# Changes to a minibinder for a helix-turn-helix transcriptional regulator

Our target is a helix-turn-helix transcriptional regulator from Lactobacillales.

Target sequence: MTTWKKFKKSITSIPEDEMTIIDTLSYLQSERIRRGISQKYLAEKIGMKQPQLAKIERMESVPSLTTLNRYAHGLGLEIRMQIIPESKLTSN

Starting binder: SNNMSPAKKEAVKILRKIFEKAFKDFKEDMKEVVEEYGEEVKELVKEIILYVEGQMKLLFNRLAKQL

Co-folded model of the target and the binder:
Amino acid sequence: MTTWKKFKKSITSIPEDEMTIIDTLSYLQSERIRRGISQKYLAEKIGMKQPQLAKIERMESVPSLTTLNRYAHGLGLEIRMQIIPESKLTSN
Amino acid sequence: SNNMSPAKKEAVKILRKIFEKAFKDFKEDMKEVVEEYGEEVKELVKEIILYVEGQMKLLFNRLAKQL
């Protein structure tokens, strides 16, 4: 396990659902940046004002699933959710 | 200015240093990966660092709001 994964696991004051959203949003943001797509261009493509997208990318509030889906679709990506029994979750 | 006490400003400064060290340690992990596997993994490592940097910034922002 990397030192970063160990550090993330030590953070217990952020709810698990917010941690999942952080992982999702940081991946989407990294894809936007890697592809050289500006906040302005993506915001326009998904029908959003650039200041609104900037607030989402700073996670000034927890974004809705609808917001995350709009972001992902703007990059040609799809978010899929899976429901699994809690007793079958693996550690790590 | 109009938004933070001196105690909160100091706590945020400490939190930032903790996150900077954690990210530095992670980049050292990635340096070892590049040294082990060579140039063919350099672009993948850059992508991973970009992703982790994003996580660090979002986690920092959420924790700083709790202070």

Every structure and every shift in binding here is predicted, not measured.

Trial 1. We begin with L50K, in the binder's second helix, where the leucine rests against the target's S30, I33 and R34. For binding to the target, L50K is predicted to be very harmful. The variant has no reliable placement on the target, so we cannot say what the lysine touches. Probably a positive charge is unwelcome beside R34 and a poor partner for the nonpolar I33. The starting design remains the running best.

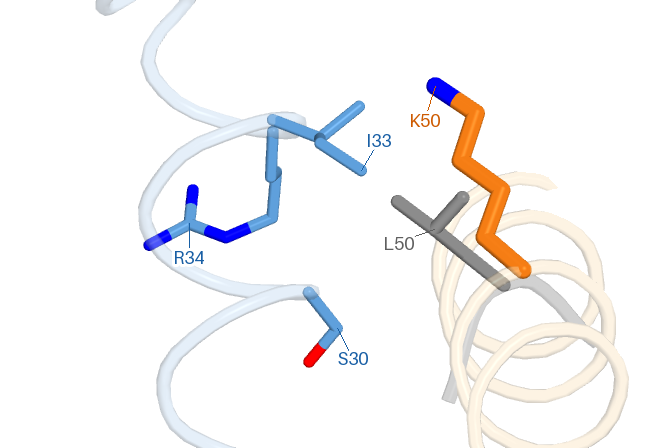
L50K laid onto the earlier design's pose, with the old side chain in gray, the new one in orange and target residues S30, I33 and R34 in blue. Dashes in these pictures mark polar contacts in a single prediction; only those that persist from model to model count as bonds in the text.

Trial 2. One turn back along that helix, E47I replaces a glutamate that lies against the target's R34. Due to E47I, the modelled interaction is severely undermined. No trustworthy bound arrangement emerges. A reasonable guess is that the arginine favors a flexible, negatively charged neighbor over a branched hydrocarbon. We keep E47.

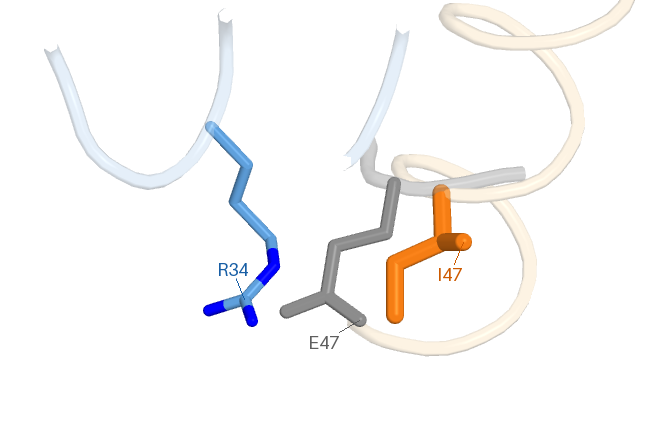
E47I overlaid on the earlier pose, beside target residue R34.

Trial 3. Now to the binder's first helix and F26H, where the phenylalanine touches the target's W4. The F26H variant is predicted to be a far weaker binder than the running best. Its position on the target is uncertain. Histidine keeps a flat ring but is smaller and more polar, which suggests that the tryptophan needs a more hydrophobic partner here. F26 stays.

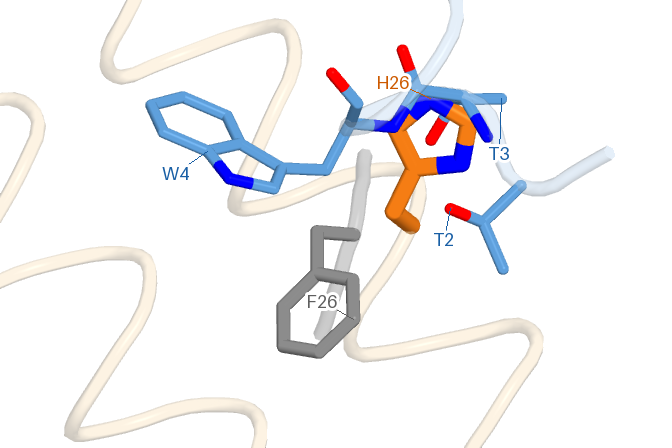
F26H overlaid on the earlier pose, with target residues T2, T3 and W4.

Trial 4. Near the end of the second helix, L63F changes a leucine that meets the target's I11 and I14. Set against the running best, the variant's computed binding is inferior. The phenylalanine still reaches I11 but trades I14 for the target's S13. Elsewhere, binder F19 swaps target W4 for I11, and binder D29 loses its hydrogen bond to the backbone of target T3. The larger ring may nudge the whole binder out of place, and we keep the leucine.

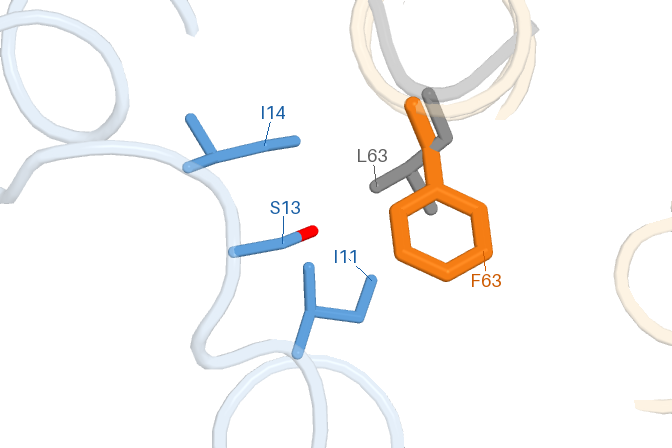
L63F with target residues I11, S13 and I14.

Trial 5. D29E lengthens a first-helix aspartate that touches the target's T3 and hydrogen bonds to both its backbone and its side chain. With D29E, the binder is expected to bind the target more readily. The glutamate preserves those hydrogen bonds and now leans on target T2 instead of T3. Its extra methylene may let the same charged group reach the start of the target chain with less strain. This variant becomes the running best.

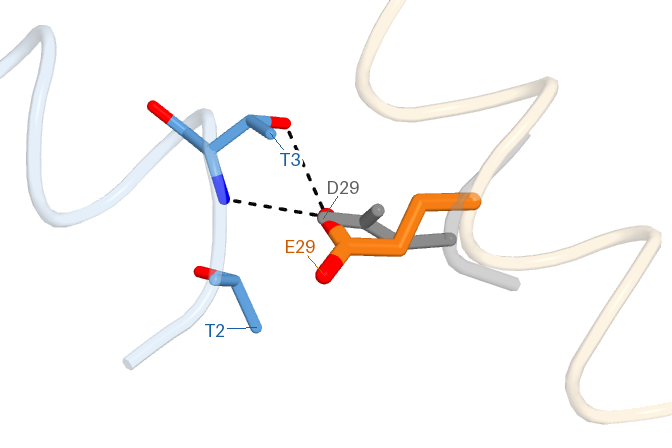
D29E with target residues T2 and T3.

Trial 6. L63T takes us back to the leucine lying against the target's I11 and I14. The change is strongly detrimental to predicted binding, and the complex cannot be modelled with confidence. Threonine is short and partly polar, so it probably covers those isoleucines poorly. Together with the phenylalanine result, this points to a site that suits a medium-sized aliphatic side chain. L63 remains.

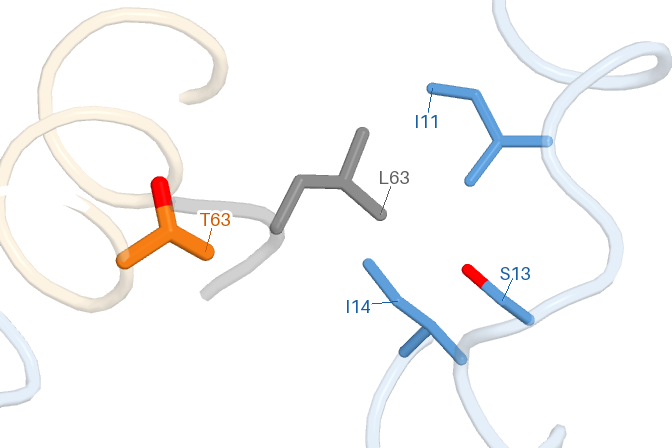
L63T placed on the earlier pose, near target residues I11, S13 and I14.

Trial 7. E47F puts an aromatic ring in place of the glutamate next to the target's R34. Due to E47F, the predicted interaction is greatly weakened, and no dependable contacts can be read. Although aromatic rings can stack on arginine, both hydrophobic replacements here fare badly, so the glutamate's charge or polarity is likely what matters. The change is dropped.

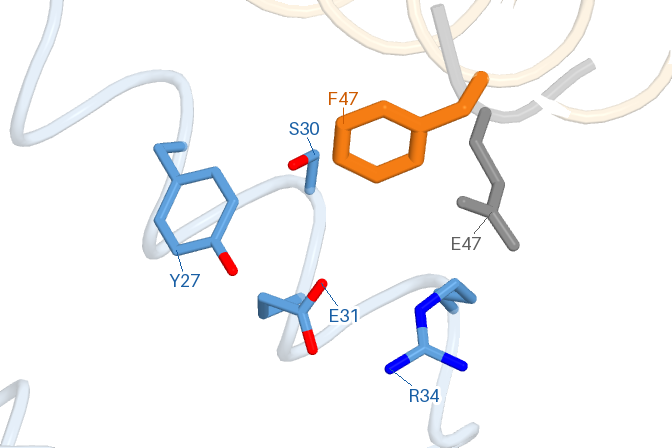
E47F placed on the earlier pose, with target residues Y27, S30, E31 and R34.

Trial 8. F19E changes a first-helix phenylalanine that, in the running best, sits against the target's W4, F7 and I11. The F19E variant is computed to be a much weaker binder than the running best. It finds no convincing seat on the target. The likely trouble is that a carboxylate must give up water to enter this nonpolar patch and gains little in return. We keep F19.

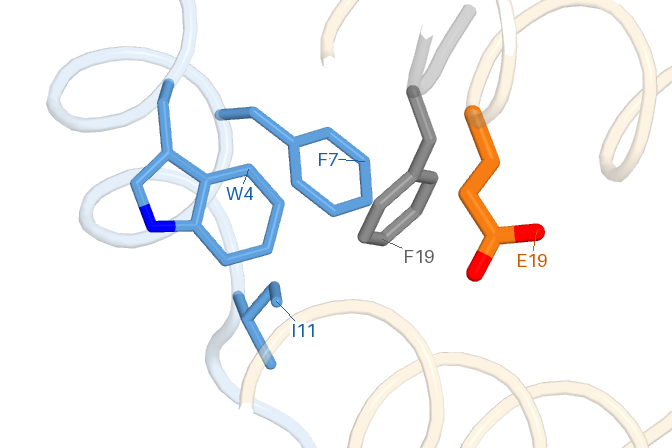
F19E with target residues W4, F7 and I11.

Trial 9. Q55Y replaces a second-helix glutamine that hydrogen bonds to the target's W4 and D23, touches W4 and K8, and bonds through its own backbone to target S26. Set against the running best, the variant's predicted binding is about the same. Tyrosine keeps that backbone bond, loses the others, and spreads across target W4, K8, M19, I22, D23 and S26. Binder Y51 picks up a hydrogen bond to D23, while binder F19 and A22 lose touch with W4. The gains and losses plausibly cancel, and Q55 stays.

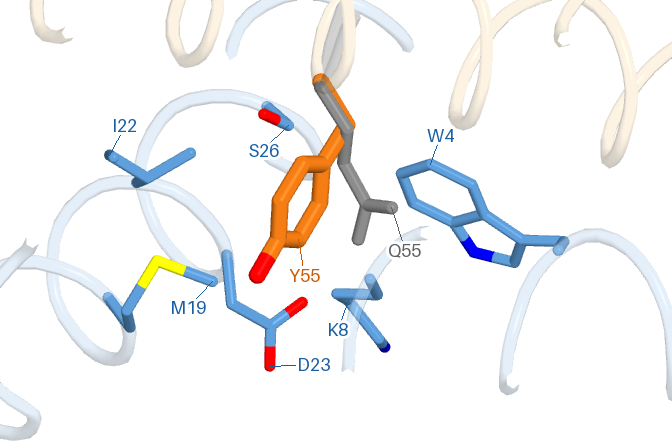
Q55Y among target residues W4, K8, M19, I22, D23 and S26.

Trial 10. F19L offers a leucine in place of the ring that contacts the target's W4, F7 and I11. With F19L, the binder is expected to bind far less readily. How it would sit on the target is unresolved. Since leucine and glutamate both fall short, being nonpolar seems insufficient here: the patch probably needs the size and flat face of an aromatic ring. F19 is retained.

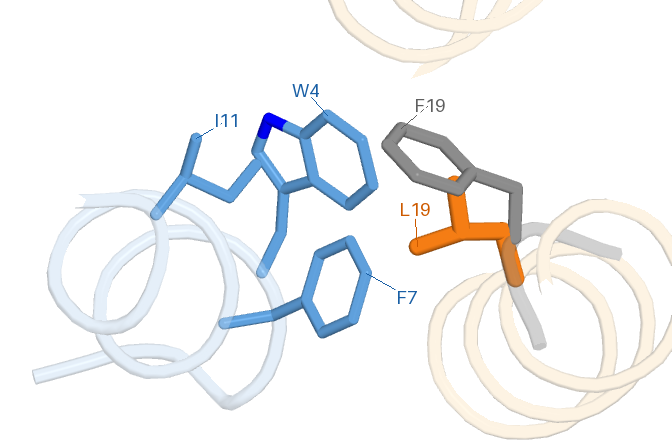
F19L superimposed on the earlier pose, with target residues W4, F7 and I11.

Trial 11. M56I changes a second-helix methionine that rests on the target's W4. For binding to the target, M56I is computed to be very harmful. The variant yields no reliable complex. Isoleucine is also hydrophobic, but it branches right next to the backbone, and may put rigid bulk where the tryptophan needs room. The running best is unchanged.

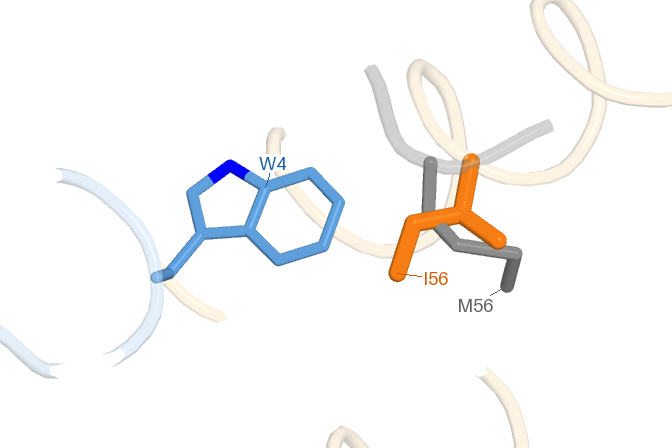
M56I superimposed on the earlier pose, beside target residue W4.

Trial 12. L58G removes a second-helix side chain that nestles among the target's I22, L25, R58 and M59. Due to L58G, the modelled interaction is badly undermined. Glycine only grazes R58 and M59, and binder L50 loses contact with target S30. A new salt bridge from binder E47 to target R34 does not make up the difference. The change probably leaves a hydrophobic hollow empty and may loosen the helix too. We keep L58.

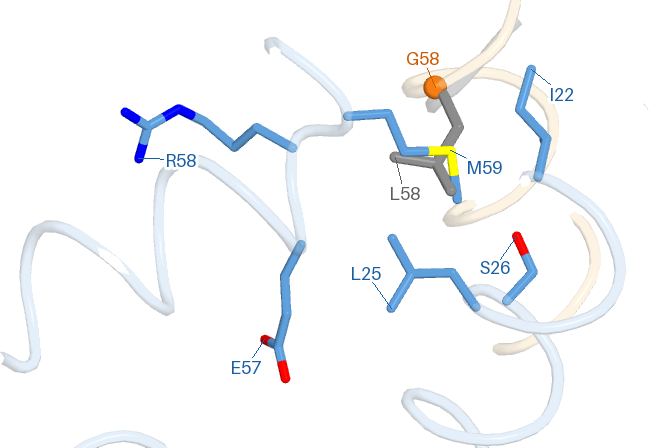
L58G with target residues I22, L25, S26, E57, R58 and M59.

Trial 13. M56S puts a small polar residue in place of the methionine on the target's W4. The M56S variant is predicted to be a stronger binder than the running best. Serine still touches W4, and binder L59 loses its contact with target K8, so the contacts alone do not explain the gain. A small, unbranched residue may simply leave the tryptophan more room, which would also fit the isoleucine result. We carry M56S forward with D29E.

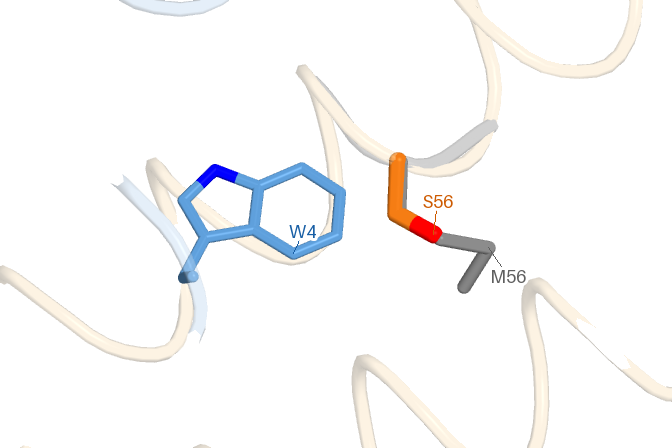
M56S beside target residue W4.

Trial 14. G54V adds a side chain in the second helix, where glycine only brushes the target's S26 and Q29. Set against the running best, the variant's computed binding is superior. Valine settles against target S26, Q29 and S30. Next door, binder Q55 gains a hydrogen bond to target K8, though it gives up its packing on target W4 and its backbone bond to S26. The valine likely fills a gap between the helices, and replacing glycine may also steady the binder. G54V joins the running best.

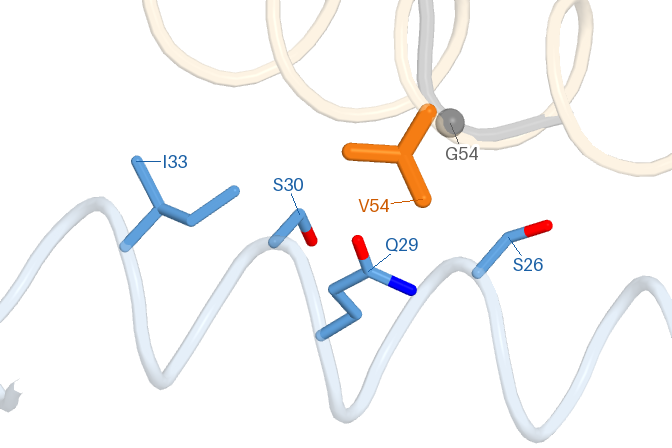
G54V with target residues S26, Q29, S30 and I33.

Trial 15. V52P changes another second-helix residue in contact with the target's W4. With V52P, the binder is predicted to bind much less readily. Proline hardly reaches W4, binder I18 and A22 come away from target F7, and A22 also leaves W4, although binder L58 and R62 gain contacts. Proline lacks the amide hydrogen that a helix uses for backbone bonding, so it probably distorts this helix and shifts its neighbor. V52 stays.

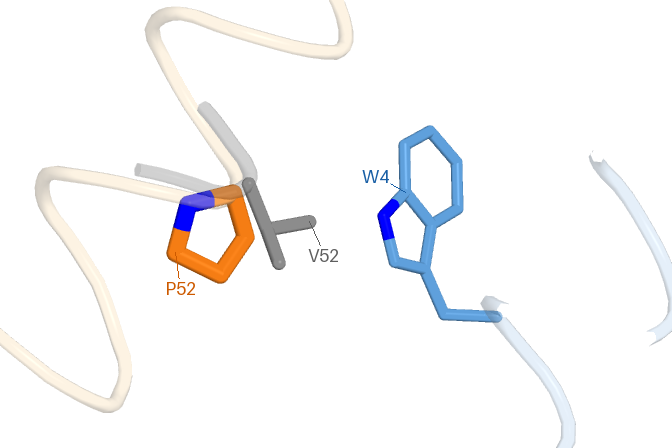
V52P beside target residue W4.

Trial 16. V54S replaces the valine that now lies against the target's S26, Q29 and S30. For predicted binding, V54S is harmful. Serine touches only S26, binder Q55 loses its hydrogen bond to target K8, and binder L50 slips off S30. With both glycine and serine behind valine, this position appears to reward some nonpolar bulk, even though the target residues facing it are polar. We keep V54.

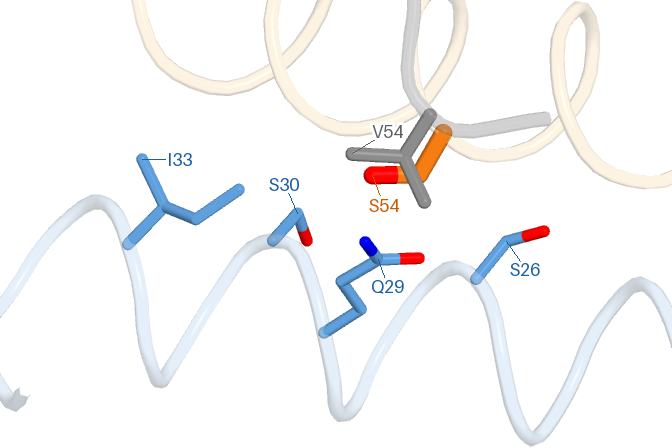
V54S with target residues S26, Q29, S30 and I33.

Trial 17. N61S shortens a second-helix asparagine that hydrogen bonds to the backbone of the target's R58. Under N61S, the modelled interaction is essentially undisturbed. Serine makes the same bond, while binder K65 gains packing against target E60 and binder L58 loses contact with target R58. A hydroxyl can apparently stand in for the amide as a donor. With no clear gain, N61 remains.

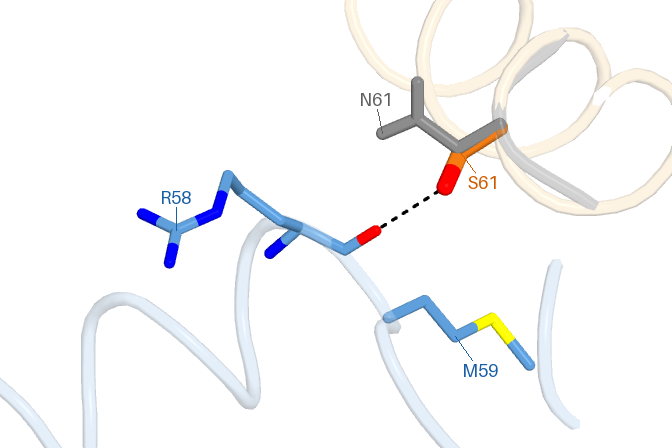
N61S with target residues R58 and M59.

Trial 18. V45A trims a second-helix valine that has no consistent contact with the target. The V45A variant is predicted to be scarcely different from the running best in binding. Alanine makes no lasting contact either, so the position probably lies outside the binding surface and tolerates a smaller, helix-friendly residue. The change is not carried forward.

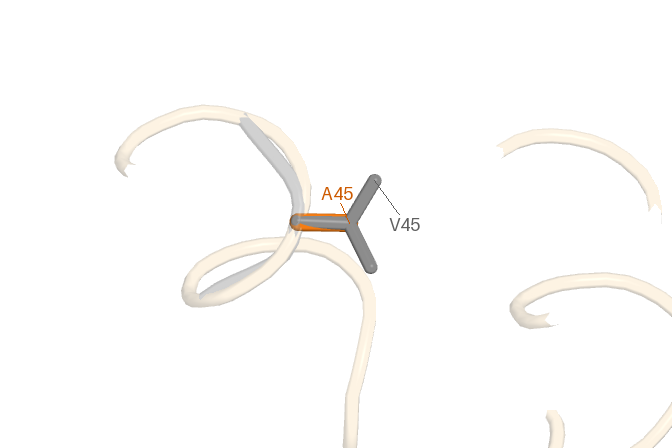
V45A, with no target residue near enough to be drawn.

The best design overall is D29E+G54V+M56S. Its predicted binding is far better than that of the starting design, and its interface is modelled with confidence.

Final binder: SNNMSPAKKEAVKILRKIFEKAFKDFKEEMKEVVEEYGEEVKELVKEIILYVEVQSKLLFNRLAKQL

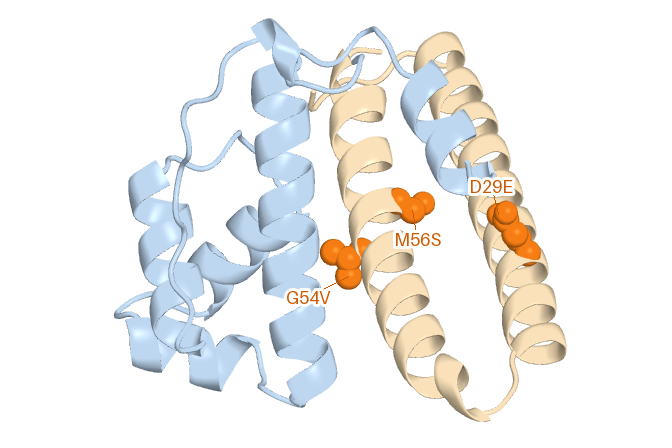
The whole final complex, with the target in pale blue, the binder in pale orange and the side chains that differ from the start as orange spheres.

So what does this target want from a binder? The predictions favor a close fit around its W4 and F7. Binder F19 and F26 supply aromatic rings, supported by I18, A22 and V52, while position 56 does best with a small serine. Beside that cluster, glutamate is favored over aspartate at binder position 29, where it hydrogen bonds to target T3.

Along the second helix, the predictions favor aliphatic side chains of matching size: binder L50 against target S30, I33 and R34, binder V54 against target S26, Q29 and S30, binder L58 against target I22 and L25, and binder L63 against target I11 and I14. They also favor glutamate at binder position 47, next to target R34. There is more freedom at binder position 55, which accepts glutamine or tyrosine, at 61, which accepts asparagine or serine, and at 45, which accepts valine or alanine. Binder L59 adds hydrophobic contacts and binder R62 forms a salt bridge with target E18, though neither is tested here.

The predictions argue against giving up phenylalanine at binder positions 19 and 26, putting a hydrophobic residue at 47 or a positive charge at 50, and using isoleucine at 56. They also disfavor a bulky ring or a short polar residue at 63, serine at 54, proline at 52, and glycine at 54 or 58.